Client: The target is hydrogenase maturation protease from Ignicoccus, possibly just one domain of it.

Its sequence is: MKVLAFIASSLHEQSYALLNLFEVELKDKLEEMGVKVVDASADAPTVVDLIKEANPEEIVLVGVSLSRKEPGVYVYKPKPKEVRDYYELATLARATLTGYLDISALIDGIQVFAPELLEKMIVVECVPPCKDLKEKVLEVLKAS

The starting design, a 70-residue minibinder, is: PTMFERLAPTLRQAREREIILFLLDAADEAAYILAAGGPGNPEAEREADRVVERAIVEGNEMIRRARERQ

Predicted structure:
Amino acid sequence: MKVLAFIASSLHEQSYALLNLFEVELKDKLEEMGVKVVDASADAPTVVDLIKEANPEEIVLVGVSLSRKEPGVYVYKPKPKEVRDYYELATLARATLTGYLDISALIDGIQVFAPELLEKMIVVECVPPCKDLKEKVLEVLKAS
Amino acid sequence: PTMFERLAPTLRQAREREIILFLLDAADEAAYILAAGGPGNPEAEREADRVVERAIVEGNEMIRRARERQ
């Protein structure tokens, strides 16, 4: 089984649009592909539990980034950050306890709460404008 | 194991916000003790270790009680 997890935010128009994209526009297509859709717009422990309930073989995490990278859609496997002391652990984990997460904070939280999920994960990150995001996501889901 | 590896199993089992914050506060306290004692200070290491071990014991008990209510 494959999981598509997305992060939507009302604070960014293109991020908020992911709700409609994955839960309305693509709903039937994703169901035909056997893909479970997870709304990852929650704290990391909640997101981890939702993903684990599906017992996925592969996870595609989709979100809009507020990063300083050049605009575009980026596909990558997440790399765990090195955590060397308790301060780094606490800092990493606290960022993920809000009801709203950006994609970087969620990846950090998953590292803390269920690092084994990162091994099954492909990230599709959009730095706006997100023109190619739909096609990239479908391409990643089909290739896996 | 690293101090992260010692606390992480308990932290990963916590679901209640209050339990998670308790464990993270303990991590902050341990980090403060180590910083205040300076690099390689064995007394600071023992004290930080004791803080973490108590947090693990108390955190696991809090988790157990929370699960019994479900």

Consultant: Every structure and binding outcome here comes from computational prediction, with nothing measured experimentally.

Client: The first round substitutes R6Q and T10V in the binder's first helix. What happens?

Consultant: Together they give a large predicted gain and become the running best. R6 only grazes the target's Y86, while Q6, T10 and V10 make no lasting contact with the target. Elsewhere, binder I20 picks up target P45 and binder L34 reaches Y86, although binder M3 and R12 each give up a contact. The benefit may be indirect, and neither substitution can be credited alone.

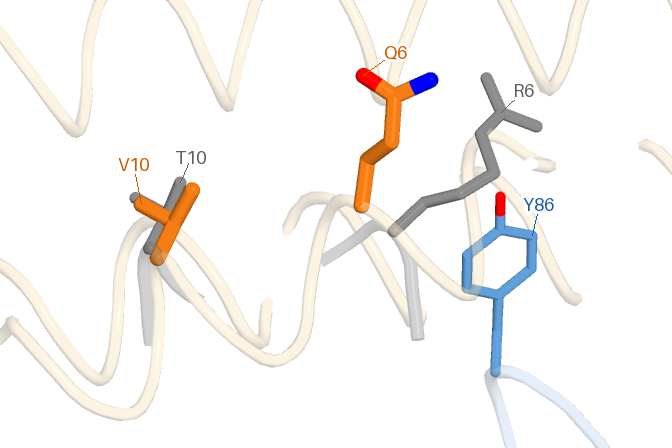
R6Q and T10V near target Y86, with old side chains gray, new ones orange and target residues blue. In every panel, a dashed line is a polar contact in that particular model; the description keeps to bonds found in a majority of the models.

Client: What about adding A8V in the first helix and A35N in the second?

Consultant: The pair is predicted to be beneficial, and both are carried forward. V8 reaches the target's L89, which the shorter alanine does not, and binder R12 regains a hydrogen bond to the backbone of target V112. Position 35 stays off the interface. The added hydrophobic contact may help, but its share cannot be separated from that of A35N.

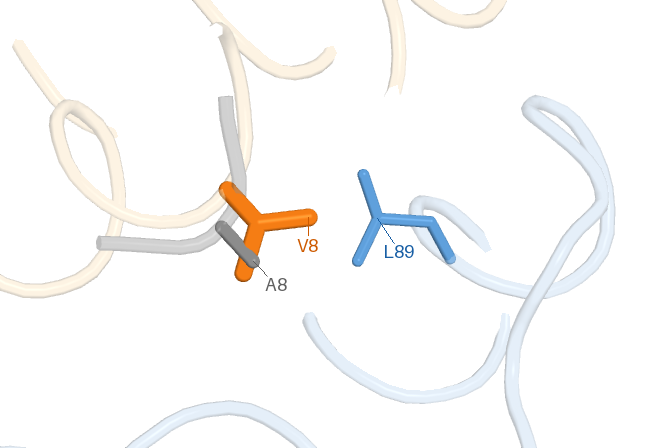
A8V beside target L89.

Client: How do R17H and A30V, both in the second helix, fare?

Consultant: They score far below the running best. R17 lies against target L97 and hydrogen-bonds to its backbone; histidine keeps the side-chain contact but bonds to target D43 instead. A30 rests against target Y86, a contact valine loses, and binder F4 loses several of its own. Crowding near Y86 is plausible, though either substitution could be responsible.

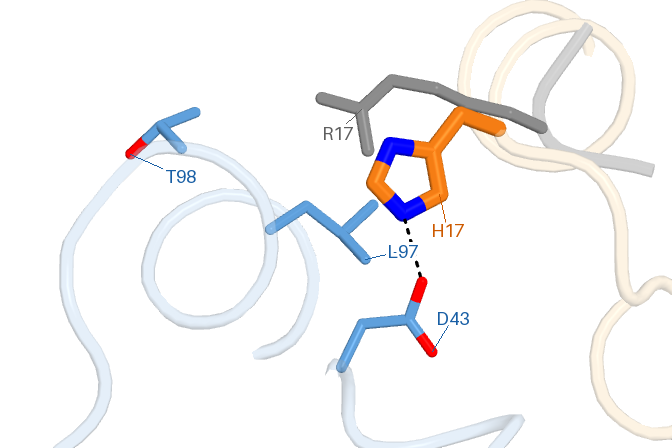
R17H with target D43, L97 and T98.

Client: And A30F by itself?

Consultant: The predicted loss is large. The variant has no reliable placement on the target, so its contacts cannot be read. Alanine's methyl group sits directly against target Y86, and I infer that there is no room there for a phenyl ring.

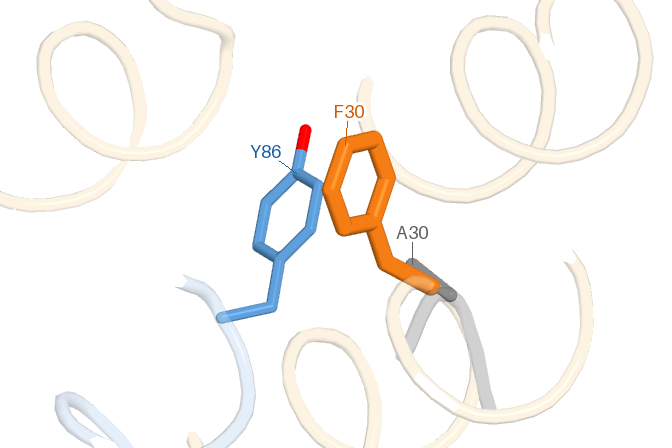
A30F near target Y86, with the variant superimposed on the earlier design's pose.

Client: What does R17L do alongside D25V, also in the second helix?

Consultant: That combination is predicted to be severely damaging. L17 only brushes target L97, and its side chain cannot make arginine's hydrogen bond. V25 gives up aspartate's salt bridge to target R94, and binder L24 loses its side-chain contact with R94 too. Two polar interactions disappear at once, so this round cannot say which matters.

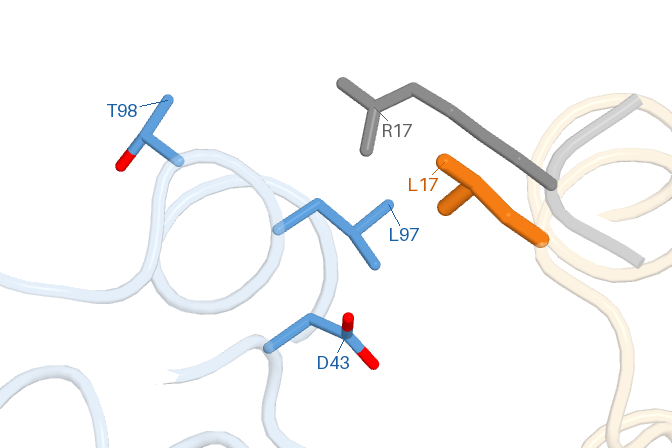
R17L with target D43, L97 and T98.

Client: Next is A31W, further along that helix.

Consultant: Its predicted effect is negative. A31 nestles against target Y86 and Y87. Tryptophan keeps Y87 and reaches target D85, but loses Y86. A small side chain probably lets the helix approach both tyrosines more closely.

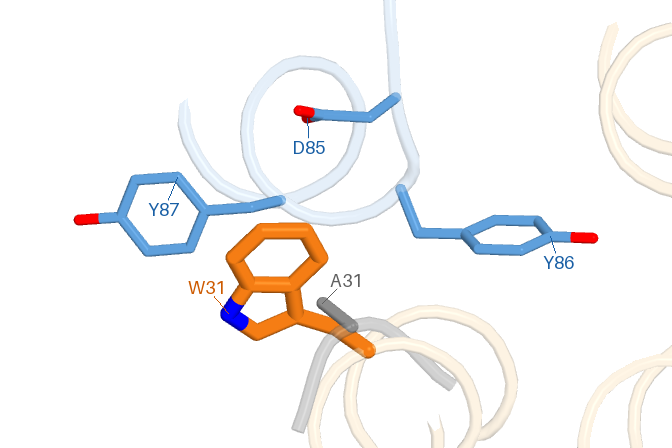
A31W among target D85, Y86 and Y87.

Client: What about D49A, in the binder's third helix?

Consultant: It is predicted to be strongly deleterious. The binder's D49, distinct from the target residue of the same name, only skims target Y86, and alanine makes no lasting contact. Meanwhile binder F4 loses target V83, R84 and D85. So faint an original contact hardly explains the result; the aspartate may help hold the binder's shape.

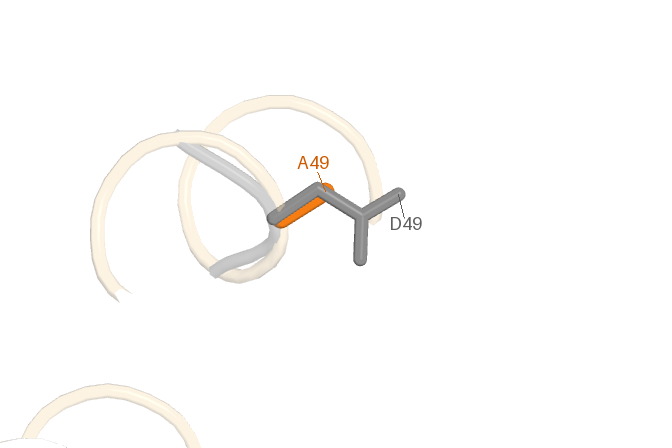
D49A, with the old binder superimposed on the new pose and no target residue near enough to draw.

Client: How does F4W, near the start of the first helix, compare?

Consultant: It scores far below the running best. F4 fits against target V83, R84, D85, Y86 and L89, with a backbone hydrogen bond to Y86. Tryptophan keeps all of this except R84. That modest difference does not fully account for the loss, but the larger ring may fit the site less well.

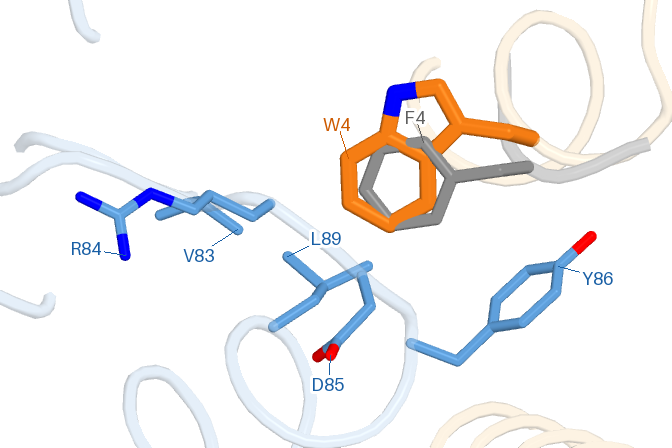
F4W with target V83, R84, D85, Y86 and L89.

Client: And D25E?

Consultant: It is predicted to be neutral, so D25 stays. Glutamate keeps the negative charge, but the salt bridge with target R94 fades to a glancing contact. That particular bridge seems dispensable, perhaps because binder D28 also pairs with R94.

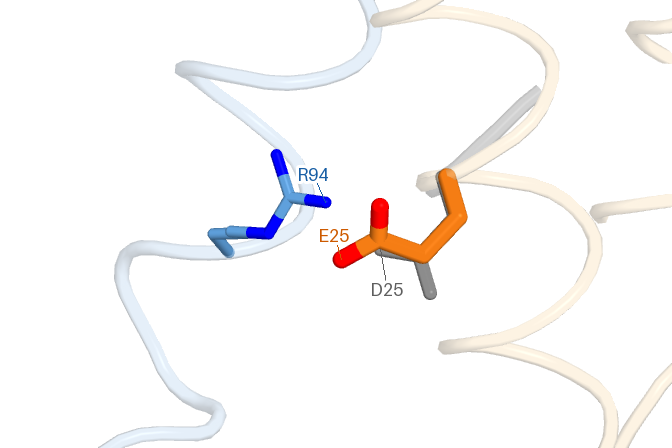
D25E beside target R94.

Client: What happens with R17L alone?

Consultant: It is predicted to be tolerated, with no advantage, so R17 remains. Leucine loses the backbone hydrogen bond but still leans on target L97, suggesting that nonpolar contact suffices. This points to D25V, alone or through the pairing, as the source of the earlier loss. Since glutamate is tolerated at 25, valine's lack of charge or its poorer fit to a helix may be the trouble.

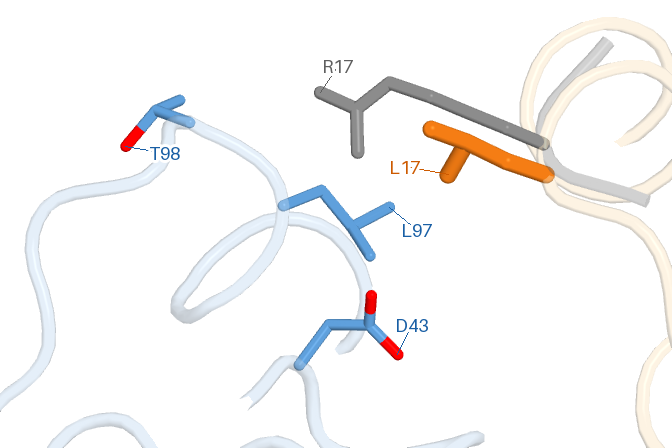
R17L against target L97, with target D43 and T98 nearby.

Client: Now L11M in the first helix, with L24Y in the second.

Consultant: The result is a large predicted loss. M11 keeps target L89 but trades target F113 for V112. L24 lies across target A90, A93 and R94; tyrosine loses A93 and hydrogen-bonds to R94, while the salt bridge from binder D25 disappears. The ring may be too bulky for this surface, though L11M could also contribute.

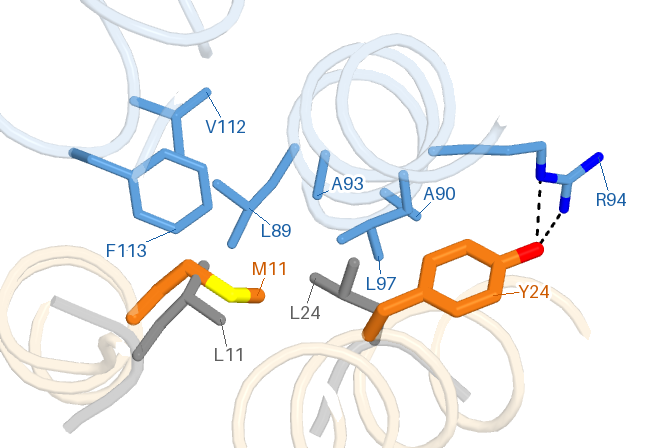
L11M and L24Y with target L89, A90, A93, R94, L97, V112 and F113.

Client: What about L7E with R12K, both in the first helix?

Consultant: The predicted effect is strongly negative, and no dependable bound arrangement emerges. In the running best, L7 touches target Y86, while R12 lies along target F113 and P115 and bonds to the backbone of V112. Putting a charge in leucine's hydrophobic position could be costly, but this round does not separate the two substitutions.

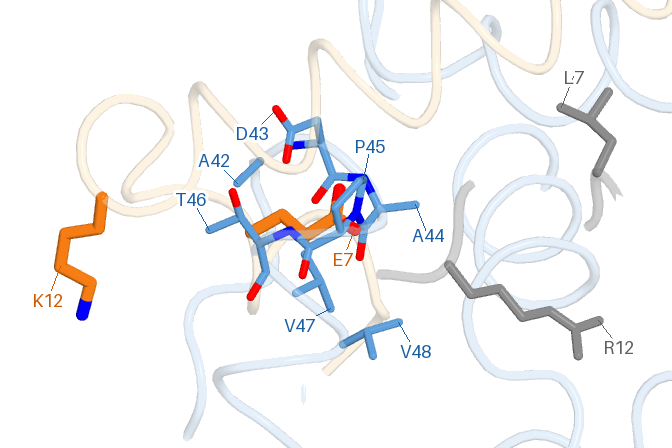
L7E and R12K, with the variant superimposed on the earlier design's pose and target residues A42 through V48 drawn.

Client: How does L24Y do when paired with D28Y, one turn along?

Consultant: These two are predicted to be highly deleterious. Y24 shifts away from target A90 and R94 toward L89 and T96, keeping A93. Y28 merely brushes A90, and both binder salt bridges to R94, from D28 and D25, are gone. Both variants containing Y24 fare badly, which casts suspicion on it without isolating it.

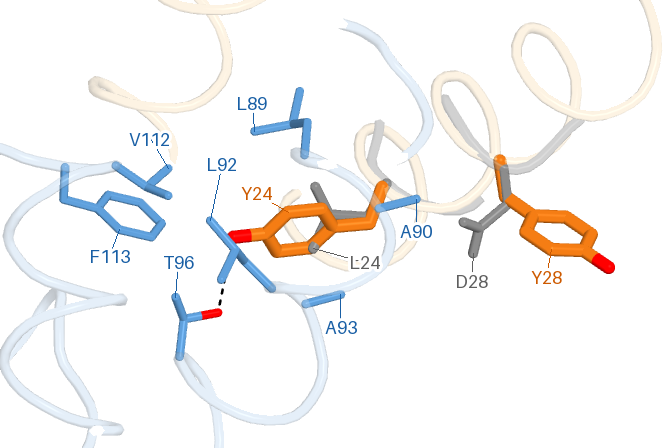
L24Y and D28Y with target L89, A90, L92, A93, T96, V112 and F113.

Client: And R12K on its own?

Consultant: It scores about level with the running best and is not kept. Lysine retains target F113 but loses P115 and the hydrogen bond to V112, so those two contacts appear optional. That makes L7E the likelier cause of the loss when the two are combined.

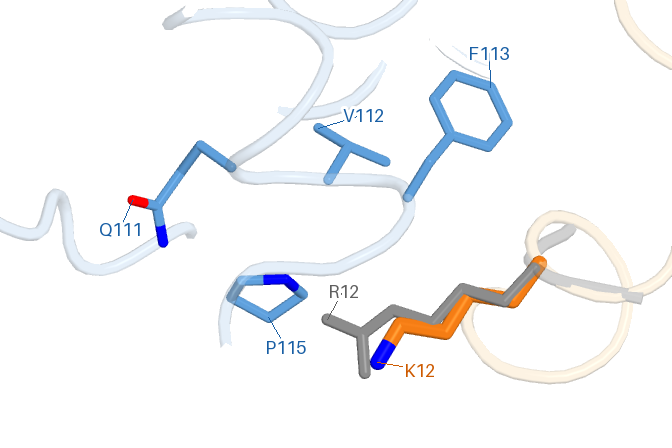
R12K with target Q111, V112, F113 and P115.

Client: What comes of A30G together with D49I in the binder?

Consultant: A large predicted loss, with no trustworthy docking to inspect. Glycine removes the methyl group that meets target Y86 and tends to loosen helices. Isoleucine removes the aspartate whose replacement by alanine is already predicted to be damaging. Either could be enough.

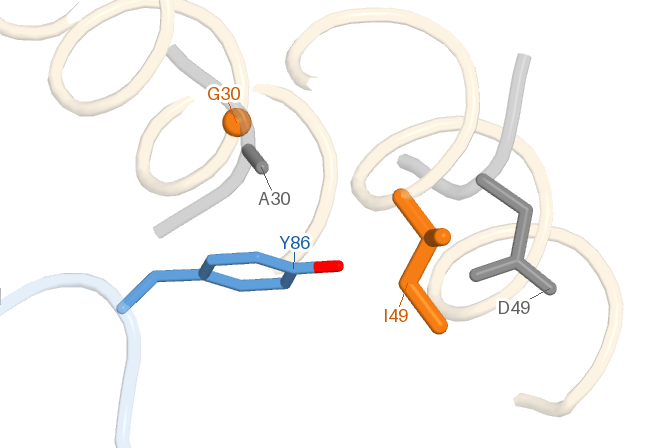
A30G and D49I near target Y86, with the variant superimposed on the earlier design's pose.

Client: What about L7F?

Consultant: The predicted effect is neutral, and L7 stays. Phenylalanine keeps target Y86 and adds L89, but binder V8 loses L89 and binder R17 loses its side-chain contact with target L97. Taken with the glutamate variant, this suggests that position 7 needs hydrophobic character more than an exact shape.

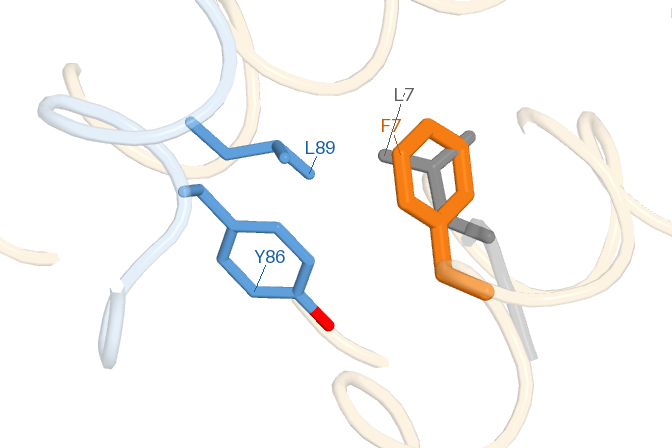
F7 and L7, the two sides of L7F, beside target Y86 and L89.

Client: How does E16P, in the loop between the first two helices, fare?

Consultant: It is predicted to be advantageous and joins the running best. Neither glutamate nor proline has a lasting contact with the target. Next door, binder R15 shifts to lie against target P45, while keeping a salt bridge with target D49. Binder L21 gains target L97, and binder V8 loses L89. Proline restricts the backbone, so it may hold the loop in a favorable shape.

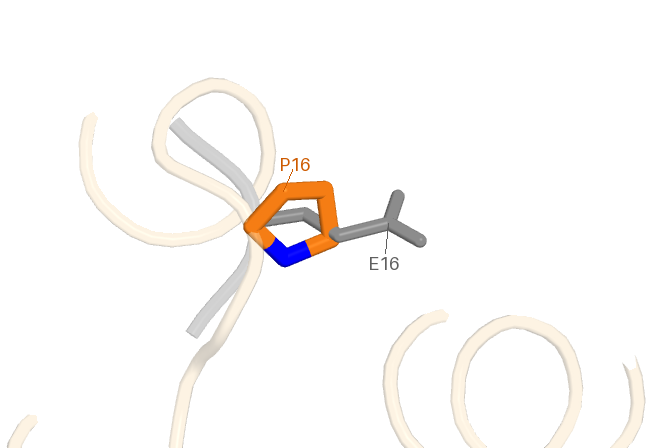
E16P, with no target residue near enough to draw.

Client: And F4E on that background?

Consultant: It scores below the running best. Glutamate keeps target D85 and Y86, including the backbone hydrogen bond, but loses V83, R84 and L89. It probably cannot replace the ring's hydrophobic cover, and it brings a negative charge close to D85.

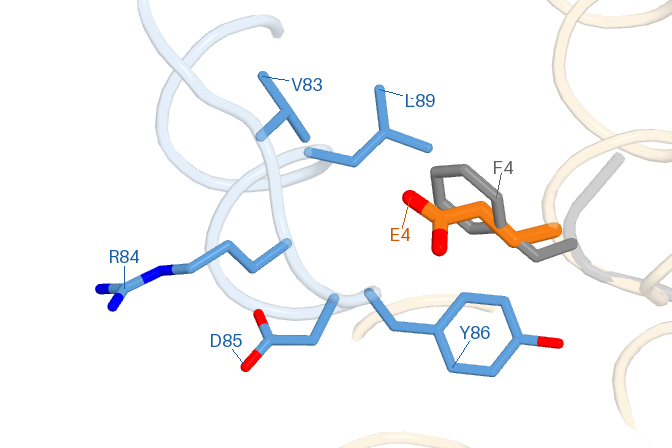
F4E with target V83, R84, D85, Y86 and L89.

Client: Which design is best overall?

Consultant: The one carrying R6Q, A8V, T10V, E16P and A35N. It scores far above the start, and its interface is predicted with confidence.

Its sequence is: PTMFEQLVPVLRQARPREIILFLLDAADEAAYILNAGGPGNPEAEREADRVVERAIVEGNEMIRRARERQ

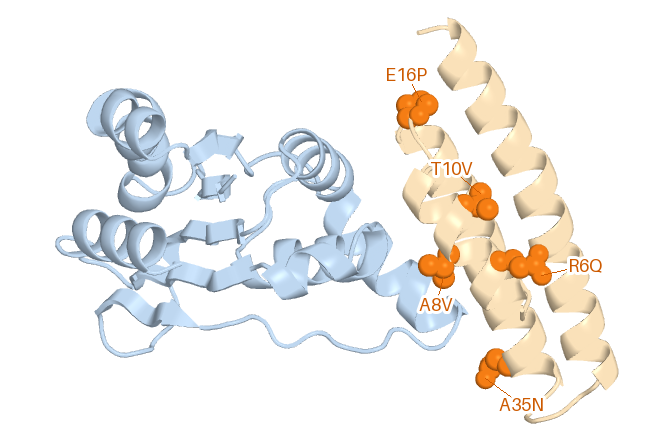
The final complex, with the target pale blue, the binder pale orange and side chains that differ from the start as orange spheres.

Client: So what does this target want from a binder?

Consultant: The predictions favor a close, largely nonpolar fit around target Y86, made by binder F4, L7, A27, A30, A31, L34 and V52. They prefer phenylalanine at 4 to tryptophan or glutamate, accept leucine or phenylalanine at 7, and favor alanine at 30 and 31, where large rings are predicted to be damaging.

Binder L11, I20, L21 and L24 extend the hydrophobic surface over target L89, A93, L97, F113 and P45. Charges complement it: binder D25 and D28 face target R94, and binder R15 pairs with target D49. Glutamate is tolerated at binder position 25, as are lysine at 12 and leucine at 17.

The predictions also favor keeping the binder's own D49 and placing proline at 16, although neither makes a substantial contact. They argue against charge at 7, valine at 25 and tyrosine at 24, with the caution that each appears only in combination. Larger side chains are no sure route to improvement here, and none of the retained substitutions makes a lasting contact with the target in the final model.